Changing a minibinder against XkdN, one residue at a time

The target is the XkdN protein: MSENKLEKEIVDKKEATEVKNIVELLLKMDAGKIKMPSMTYKIFCKKVGIELPFECTALEPETFDELQSSGLKIENGSLKDLDNFKMKTNIILASCKTFKDKELLKHFKSPTPRELLRKMLLAGEINDLYNKICELNGYSESNSEKDKRIEEKIKN

The starting minibinder is: SSAAELAAQEAQNQPNIPRDVEQLLAIVMAKIAALQGGSSQSEEEIQAKRQEVREYLLKELQRQYAEALRADLEALQ

Here is the predicted structure of the unmutated complex.
Amino acid sequence: MSENKLEKEIVDKKEATEVKNIVELLLKMDAGKIKMPSMTYKIFCKKVGIELPFECTALEPETFDELQSSGLKIENGSLKDLDNFKMKTNIILASCKTFKDKELLKHFKSPTPRELLRKMLLAGEINDLYNKICELNGYSESNSEKDKRIEEKIKN
Amino acid sequence: SSAAELAAQEAQNQPNIPRDVEQLLAIVMAKIAALQGGSSQSEEEIQAKRQEVREYLLKELQRQYAEALRADLEALQ
């Protein structure tokens, strides 16, 4: 079977019925179980010398979009400026409450959550955490869809 | 944690500028499309613009990552 075990379901419902099947599935869901995805992502933090568990929660799409925009300047359909660090750290700080903890800020003498984040993580570790938060928000597969097609064409 | 987990984490931490370019490219192209209010351009125009943004992102990410690495080296001294 080149497809999957849904063949019988597709045949019974015809070609356009996947949309109807998804509606039936959603109607069976307990509405109270719709929650923002969350994760605990462990990073060995080289500056501290230990593995730290970062608790992250996905952001609402509008919030994610606003924070991404904070590092981008787009004028006349062109990207004019990029502040990659600001964009990544804004998203991390919104998704992960660790760096907003007042006792940690005081302990490490960090005037802002962003300063604490910079003190604790290397740029590569910040990038790693950011990428995982993007995956938590559903970005990684959608964002690479066209590039996957290009890679397959090049391989073939 | 195991040694395998640490190795995977360090491989993930290394700069992967091509991957970062592609992730940002998708974000930027989506925002450009949203700002244009749904006006359509030919596929040729869209791909030309995508390539222009890709080249900008590559140059800027290389520069910004080099500065971040320099800062990391200072912090580890």

All structures and binding changes described here are computational predictions, not experimental observations.

The first design makes the change Glu60→Thr in helix 3 of the starting binder, which is the initial reference for comparison. Glu60 only grazes the target's Leu82. The change is predicted to be neutral and is not kept. Threonine rests more fully against Leu82, but this appears to add little.

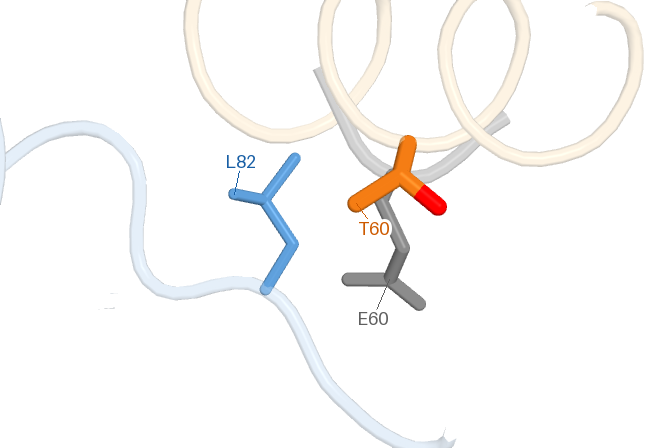
Glu60→Thr beside target Leu82, with the old side chain in gray, the new one in orange and the target residue in blue. In every panel, a dashed line is a polar contact in that particular model; the text counts only contacts that most of the models share.

Ala26→Thr alters a helix 2 residue that lies against the target's Asn143. The design comes out level with the reference in the prediction and is set aside. Thr26 has no stable partner, and the binder shifts. Its Arg19 and Gln23 gain hydrogen bonds to target Asn131 and Gln68, respectively, while its Ile32 leaves target Ile74. The gains and losses may simply cancel.

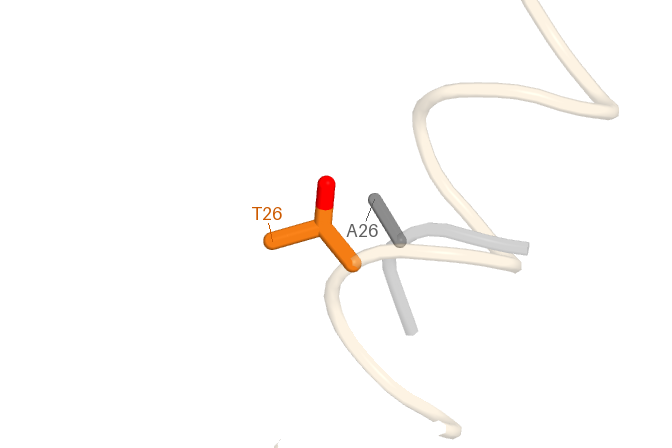
Ala26→Thr, with the old binder overlaid on the new pose and no target residue near enough to draw.

In helix 1, Glu10→Gln removes the charge from a residue that forms a salt bridge with target Lys46. Predicted binding is about the same, so the reference stands. Gln10 makes no lasting contact, and the binder moves on the target. The salt bridge seems dispensable, as ion pairs exposed to water often are.

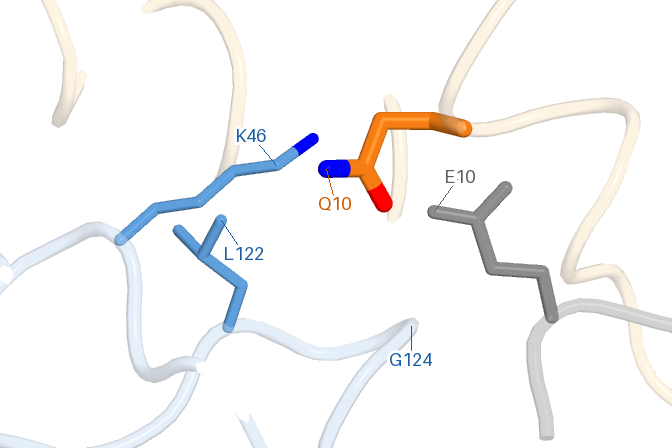
Glu10→Gln with target Lys46, Leu122 and Gly124, the old binder overlaid on the new pose.

Arg19→Lys exchanges one positive side chain for another in helix 2, where the arginine has no steady contact with the target. The change is predicted to be beneficial, and this design becomes the reference. Lysine has no steady partner either, but the binder repositions: its Asn16 gains a hydrogen bond to target Asn131, while its Asp72 loses packing against target Ala123. The benefit is presumably indirect, since contacts at position 19 do not explain it.

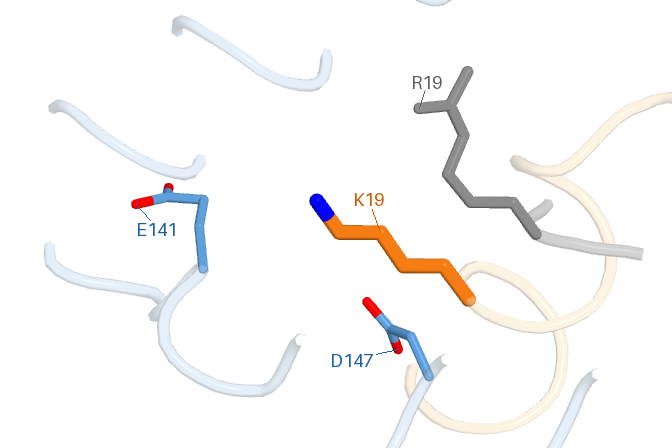
Arg19→Lys with target Glu141 and Asp147.

With Lys19 in place, Gln64→Leu replaces a helix 3 residue that hydrogen-bonds to the target backbone at Leu82 and Asn84. The design is expected to be a far weaker binder and is dropped. It cannot be placed reliably on the target, so its contacts are unknown. Leucine is similar to glutamine in size but has no side-chain amide, which suggests that those hydrogen bonds help to seat the helix.

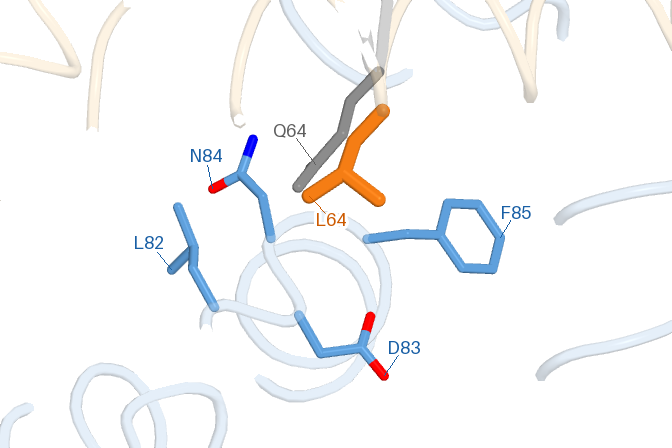
Gln64→Leu with target Leu82, Asp83, Asn84 and Phe85.

Glu60→Pro returns to a helix 3 position that, in the present reference, rests against target Leu82. The design comes out far behind in the prediction, with no dependable binding arrangement. Because threonine is tolerated here in the starting binder, the loss of glutamate is an unlikely cause. More probably, proline distorts the helix, since its ring restricts the backbone and its nitrogen cannot donate a helical hydrogen bond.

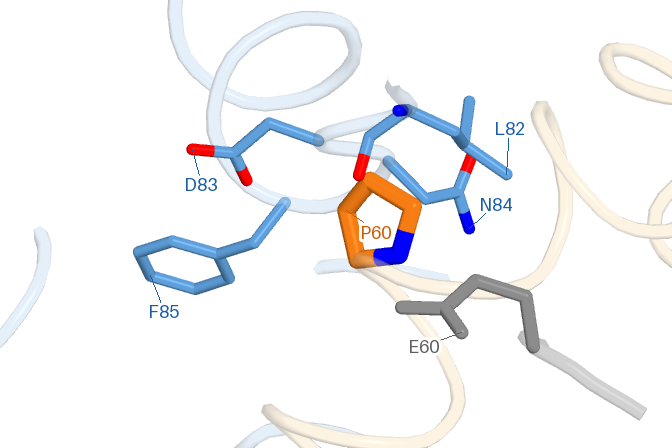
Glu60→Pro overlaid on the earlier design's pose, with target Leu82, Asp83, Asn84 and Phe85.

In helix 2, Leu24→Gly removes a side chain that lightly touches target Leu82, Asn84 and Met87. The change is predicted to be strongly deleterious, and leucine stays. No clear placement on the target emerges. Such light contacts hardly account for so large an effect, so the cause may lie within the binder: glycine favors flexibility over helix formation and may leave a gap in the packing.

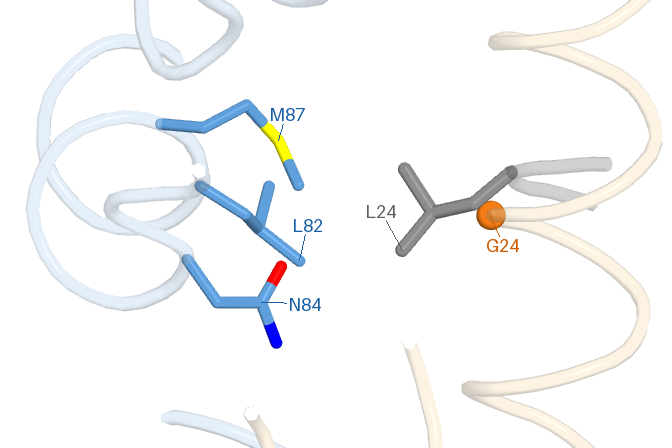
Leu24→Gly with target Leu82, Asn84 and Met87.

One turn along, Val28→Ala trims a side chain that sits against target Leu72 and Leu79. The design is predicted to bind more tightly and becomes the reference, carrying both Lys19 and Ala28. Alanine only brushes target Leu72 and Ile74. Elsewhere, binder Asp20 gains a hydrogen bond to target Asn84, binder Tyr56 bonds to the backbone of target Lys80, and binder Gln64 packs against target Leu82, although binder Lys31 loses its packing on target Ser69. The smaller residue, which also suits a helix better than valine, may let the surrounding side chains settle more favorably.

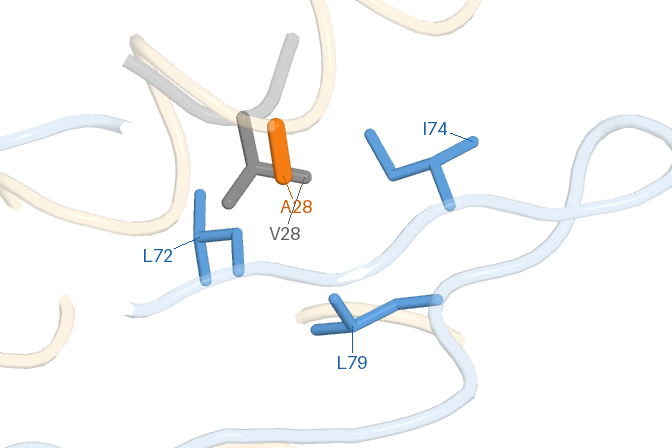
Val28→Ala with target Leu72, Ile74 and Leu79.

Leu35→Asp puts a carboxylate in helix 2, where leucine lies against target Ile74. The design is expected to be a weaker binder and is not retained. Aspartate still contacts Ile74 and adds hydrogen bonds to the target backbone at Asn76 and Gly77, but binder Asn16 and Asp20 lose their bonds to target Asn131 and Asn84. The new bonds probably fail to repay these losses and the cost of drawing a charge out of water beside a hydrophobic residue.

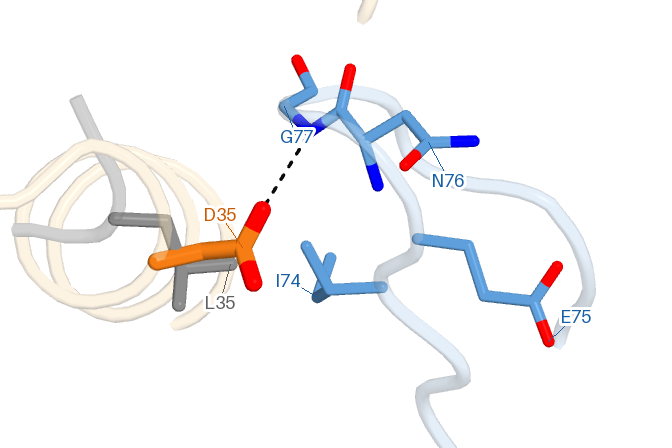
Leu35→Asp with target Ile74, Glu75, Asn76 and Gly77.

Leu69→Gln introduces a polar side chain at a helix 3 position that only just reaches target Ala123. The change is predicted to be deleterious, leaving the reference as it is. Gln69 finds no stable partner. Some contacts appear, including the salt bridge from binder Glu10 to target Lys46, but binder Asn16 and Asp20 again lose their bonds to target Asn131 and Asn84. Leu69 may help to hold the binder's own helices in position, as its slight target contact explains little.

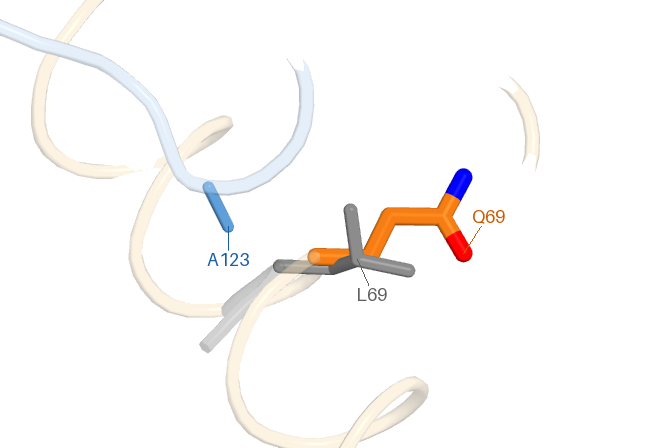
Leu69→Gln with target Ala123.

Gln64→Tyr places an aromatic ring where glutamine now packs against target Leu82 while bonding to the backbone of Leu82 and Asn84. The design is predicted to bind far more weakly and is discarded. Tyrosine lies against target Asn84 and Phe85 without making the backbone bonds, and binder Asn16 and Asp20 lose hydrogen bonds too. As with leucine, nonpolar surface appears to be no substitute for a well-placed amide.

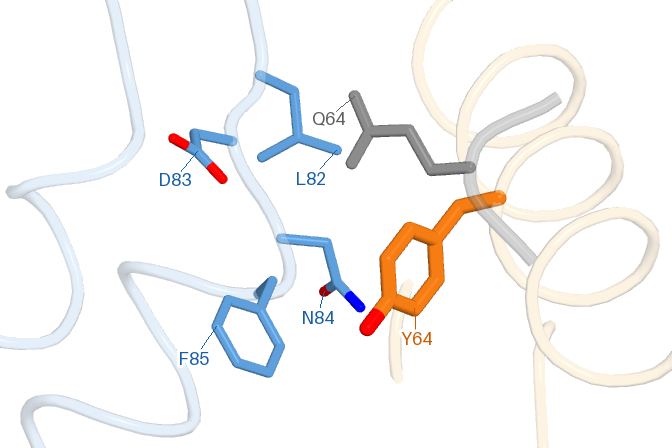
Gln64→Tyr with target Leu82, Asp83, Asn84 and Phe85.

Farther along helix 3, Asp72→Arg reverses the charge of a residue that contacts target Leu122 and hydrogen-bonds to the backbone of target Ala123. In the prediction it comes out far behind the reference. Arginine merely skims target Gly124 and the binder shifts, picking up some contacts but losing hydrogen bonds from its Asn16 and Asp20. A short carboxylate can accept a bond from a backbone NH, whereas the long, positive arginine side chain cannot, which may explain the difference.

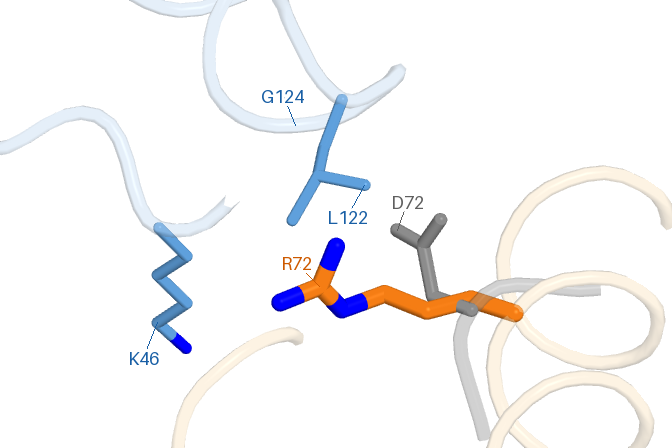
Asp72→Arg with target Lys46, Leu122 and Gly124, the old binder overlaid on the new pose.

Leu35→Glu replaces the leucine that rests on target Ile74 with a longer acid than aspartate. Weaker binding is predicted, and leucine is retained. Glutamate bonds to the target backbone at Asn76 and Gly77 but gives up the Ile74 contact, and binder Asp20, Tyr56 and Gln64 lose the contacts they gained with Ala28. Together, the two acids suggest that nonpolar packing is worth more here than extra hydrogen bonds from a charged group.

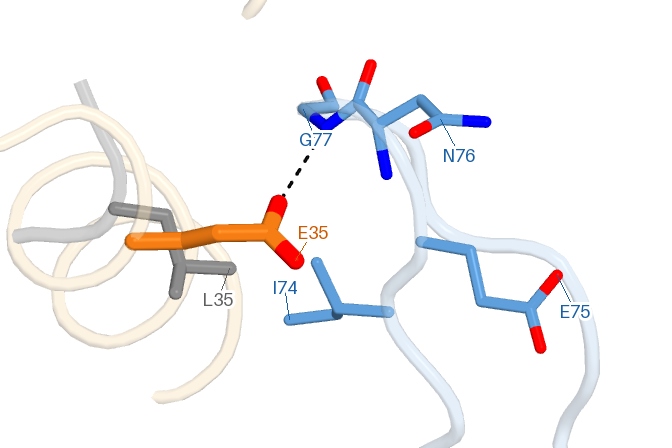
Leu35→Glu with target Ile74, Glu75, Asn76 and Gly77.

Lys19→Ile puts a branched, nonpolar residue where lysine now has marginal contact with target Asn131. The change is predicted to be neutral, so Lys19 remains. Isoleucine makes similarly faint contact with target Asn143. Position 19 apparently needs no positive charge, which fits an indirect effect of replacing the original arginine.

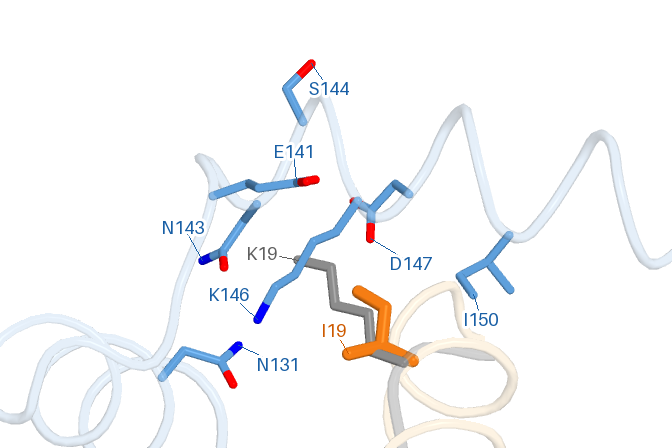
Lys19→Ile with nearby target residues including Asn131, Glu141, Asn143 and Asp147.

Gln23→Met alters a helix 2 residue that packs against target Gln68 and hydrogen-bonds to target Tyr130. This design comes out behind in the prediction and is set aside. Methionine lies instead against target Phe64 and Tyr139, and binder Asn16 and Asp20 lose their bonds to target Asn131 and Asn84. Although methionine generally suits aromatic neighbors, the glutamine's directional bond may do more to align the helix.

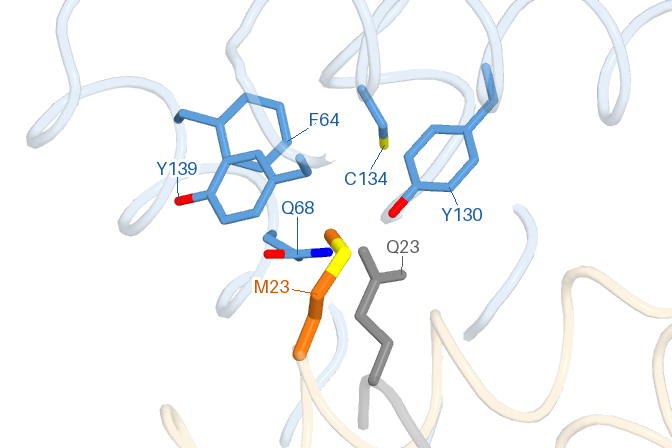
Gln23→Met with target Phe64, Gln68, Tyr130, Cys134 and Tyr139.

Gln64→Val substitutes a short, branched side chain for the glutamine that bonds to the backbone of target Leu82 and Asn84. The design is expected to be a much weaker binder than the reference. Valine scarcely reaches Asn84, the backbone bonds are gone, and binder Asn16 and Asp20 also lose hydrogen bonds. Leucine, tyrosine and valine differ widely in shape yet fare alike, pointing to the missing amide as the common cause.

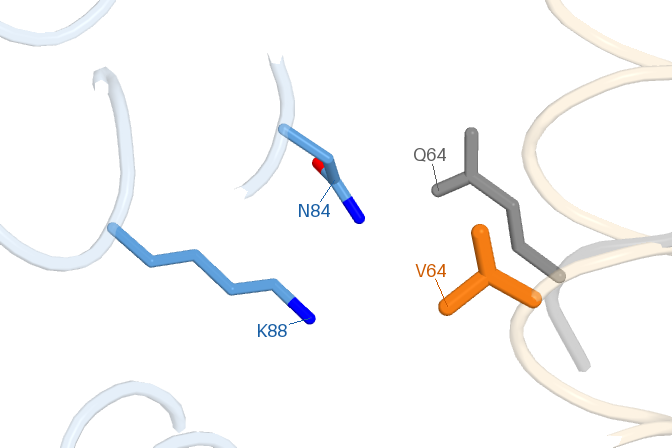
Gln64→Val with target Asn84 and Lys88, the old binder overlaid on the new pose.

Asn16→Thr changes a helix 2 residue that lies against target Asn127 and hydrogen-bonds to target Asn131. The change is predicted to be deleterious and is not adopted. Threonine keeps only a glancing contact with Asn127 and loses the bond to Asn131, probably because its hydroxyl has less reach than the amide. A new hydrogen bond from the backbone of binder Ala68 to target Arg118 does not appear to compensate.

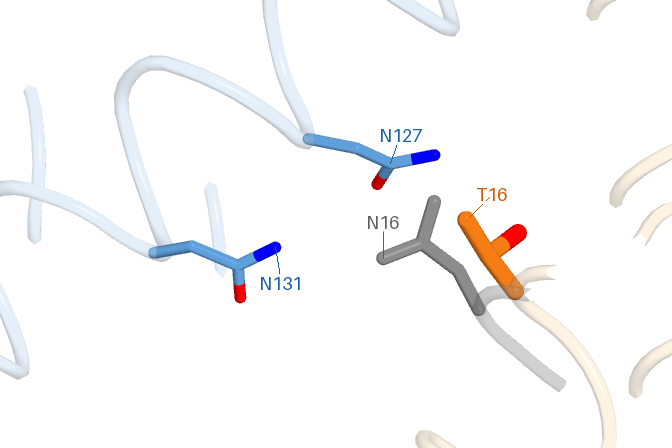
Asn16→Thr with target Asn127 and Asn131.

The best design overall carries Arg19→Lys and Val28→Ala. It comes out far ahead of the starting binder in the prediction, and its interface is modelled with confidence.

Its sequence is: SSAAELAAQEAQNQPNIPKDVEQLLAIAMAKIAALQGGSSQSEEEIQAKRQEVREYLLKELQRQYAEALRADLEALQ

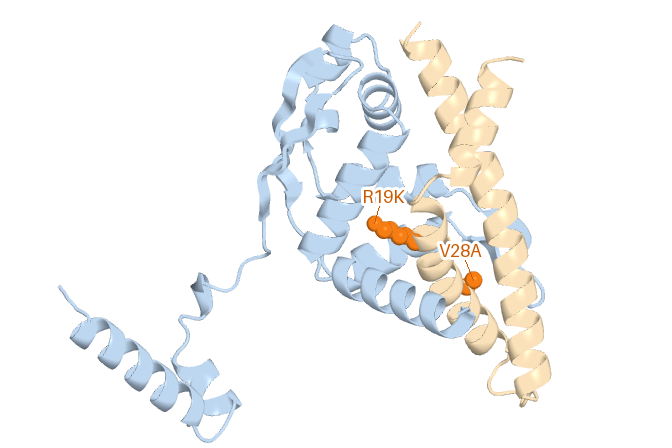
The final complex, with the target in pale blue, the binder in pale orange and the changed side chains, Lys19 and Ala28, as orange spheres.

The predictions favor a binder that covers the target's hydrophobic strand residues with nonpolar surface. Binder Leu24 and Ile27 meet target Leu72, while binder Lys31, Ile32 and Leu35 meet target Ile74. From helix 3, Val53, Tyr56 and Leu57 cover target Leu79, and Leu61 meets target Leu82. Many of these positions are untested, so their roles rest on the modelled structure alone. More bulk is not always preferred, as alanine is favored over valine at position 28.

Around this packing, the predictions favor polar side chains of suitable reach. The clearest case is binder Gln64, whose amide bonds to the target backbone at Leu82 and Asn84. Aspartate is favored at binder position 72 for the backbone of target Ala123, asparagine at 16 for target Asn131, and glutamine at 23 for target Tyr130. The binder's Asp20 and Tyr65, though never varied, add polar contacts around target Lys88.

Binder positions 10, 19, 26 and 60 each tolerate some change. What the predictions disfavor is a nonpolar or aromatic residue at 64, arginine at 72, methionine at 23, threonine at 16, an acid at 35, and changes likely to unsettle the helices, namely glycine at 24, proline at 60 and glutamine at 69.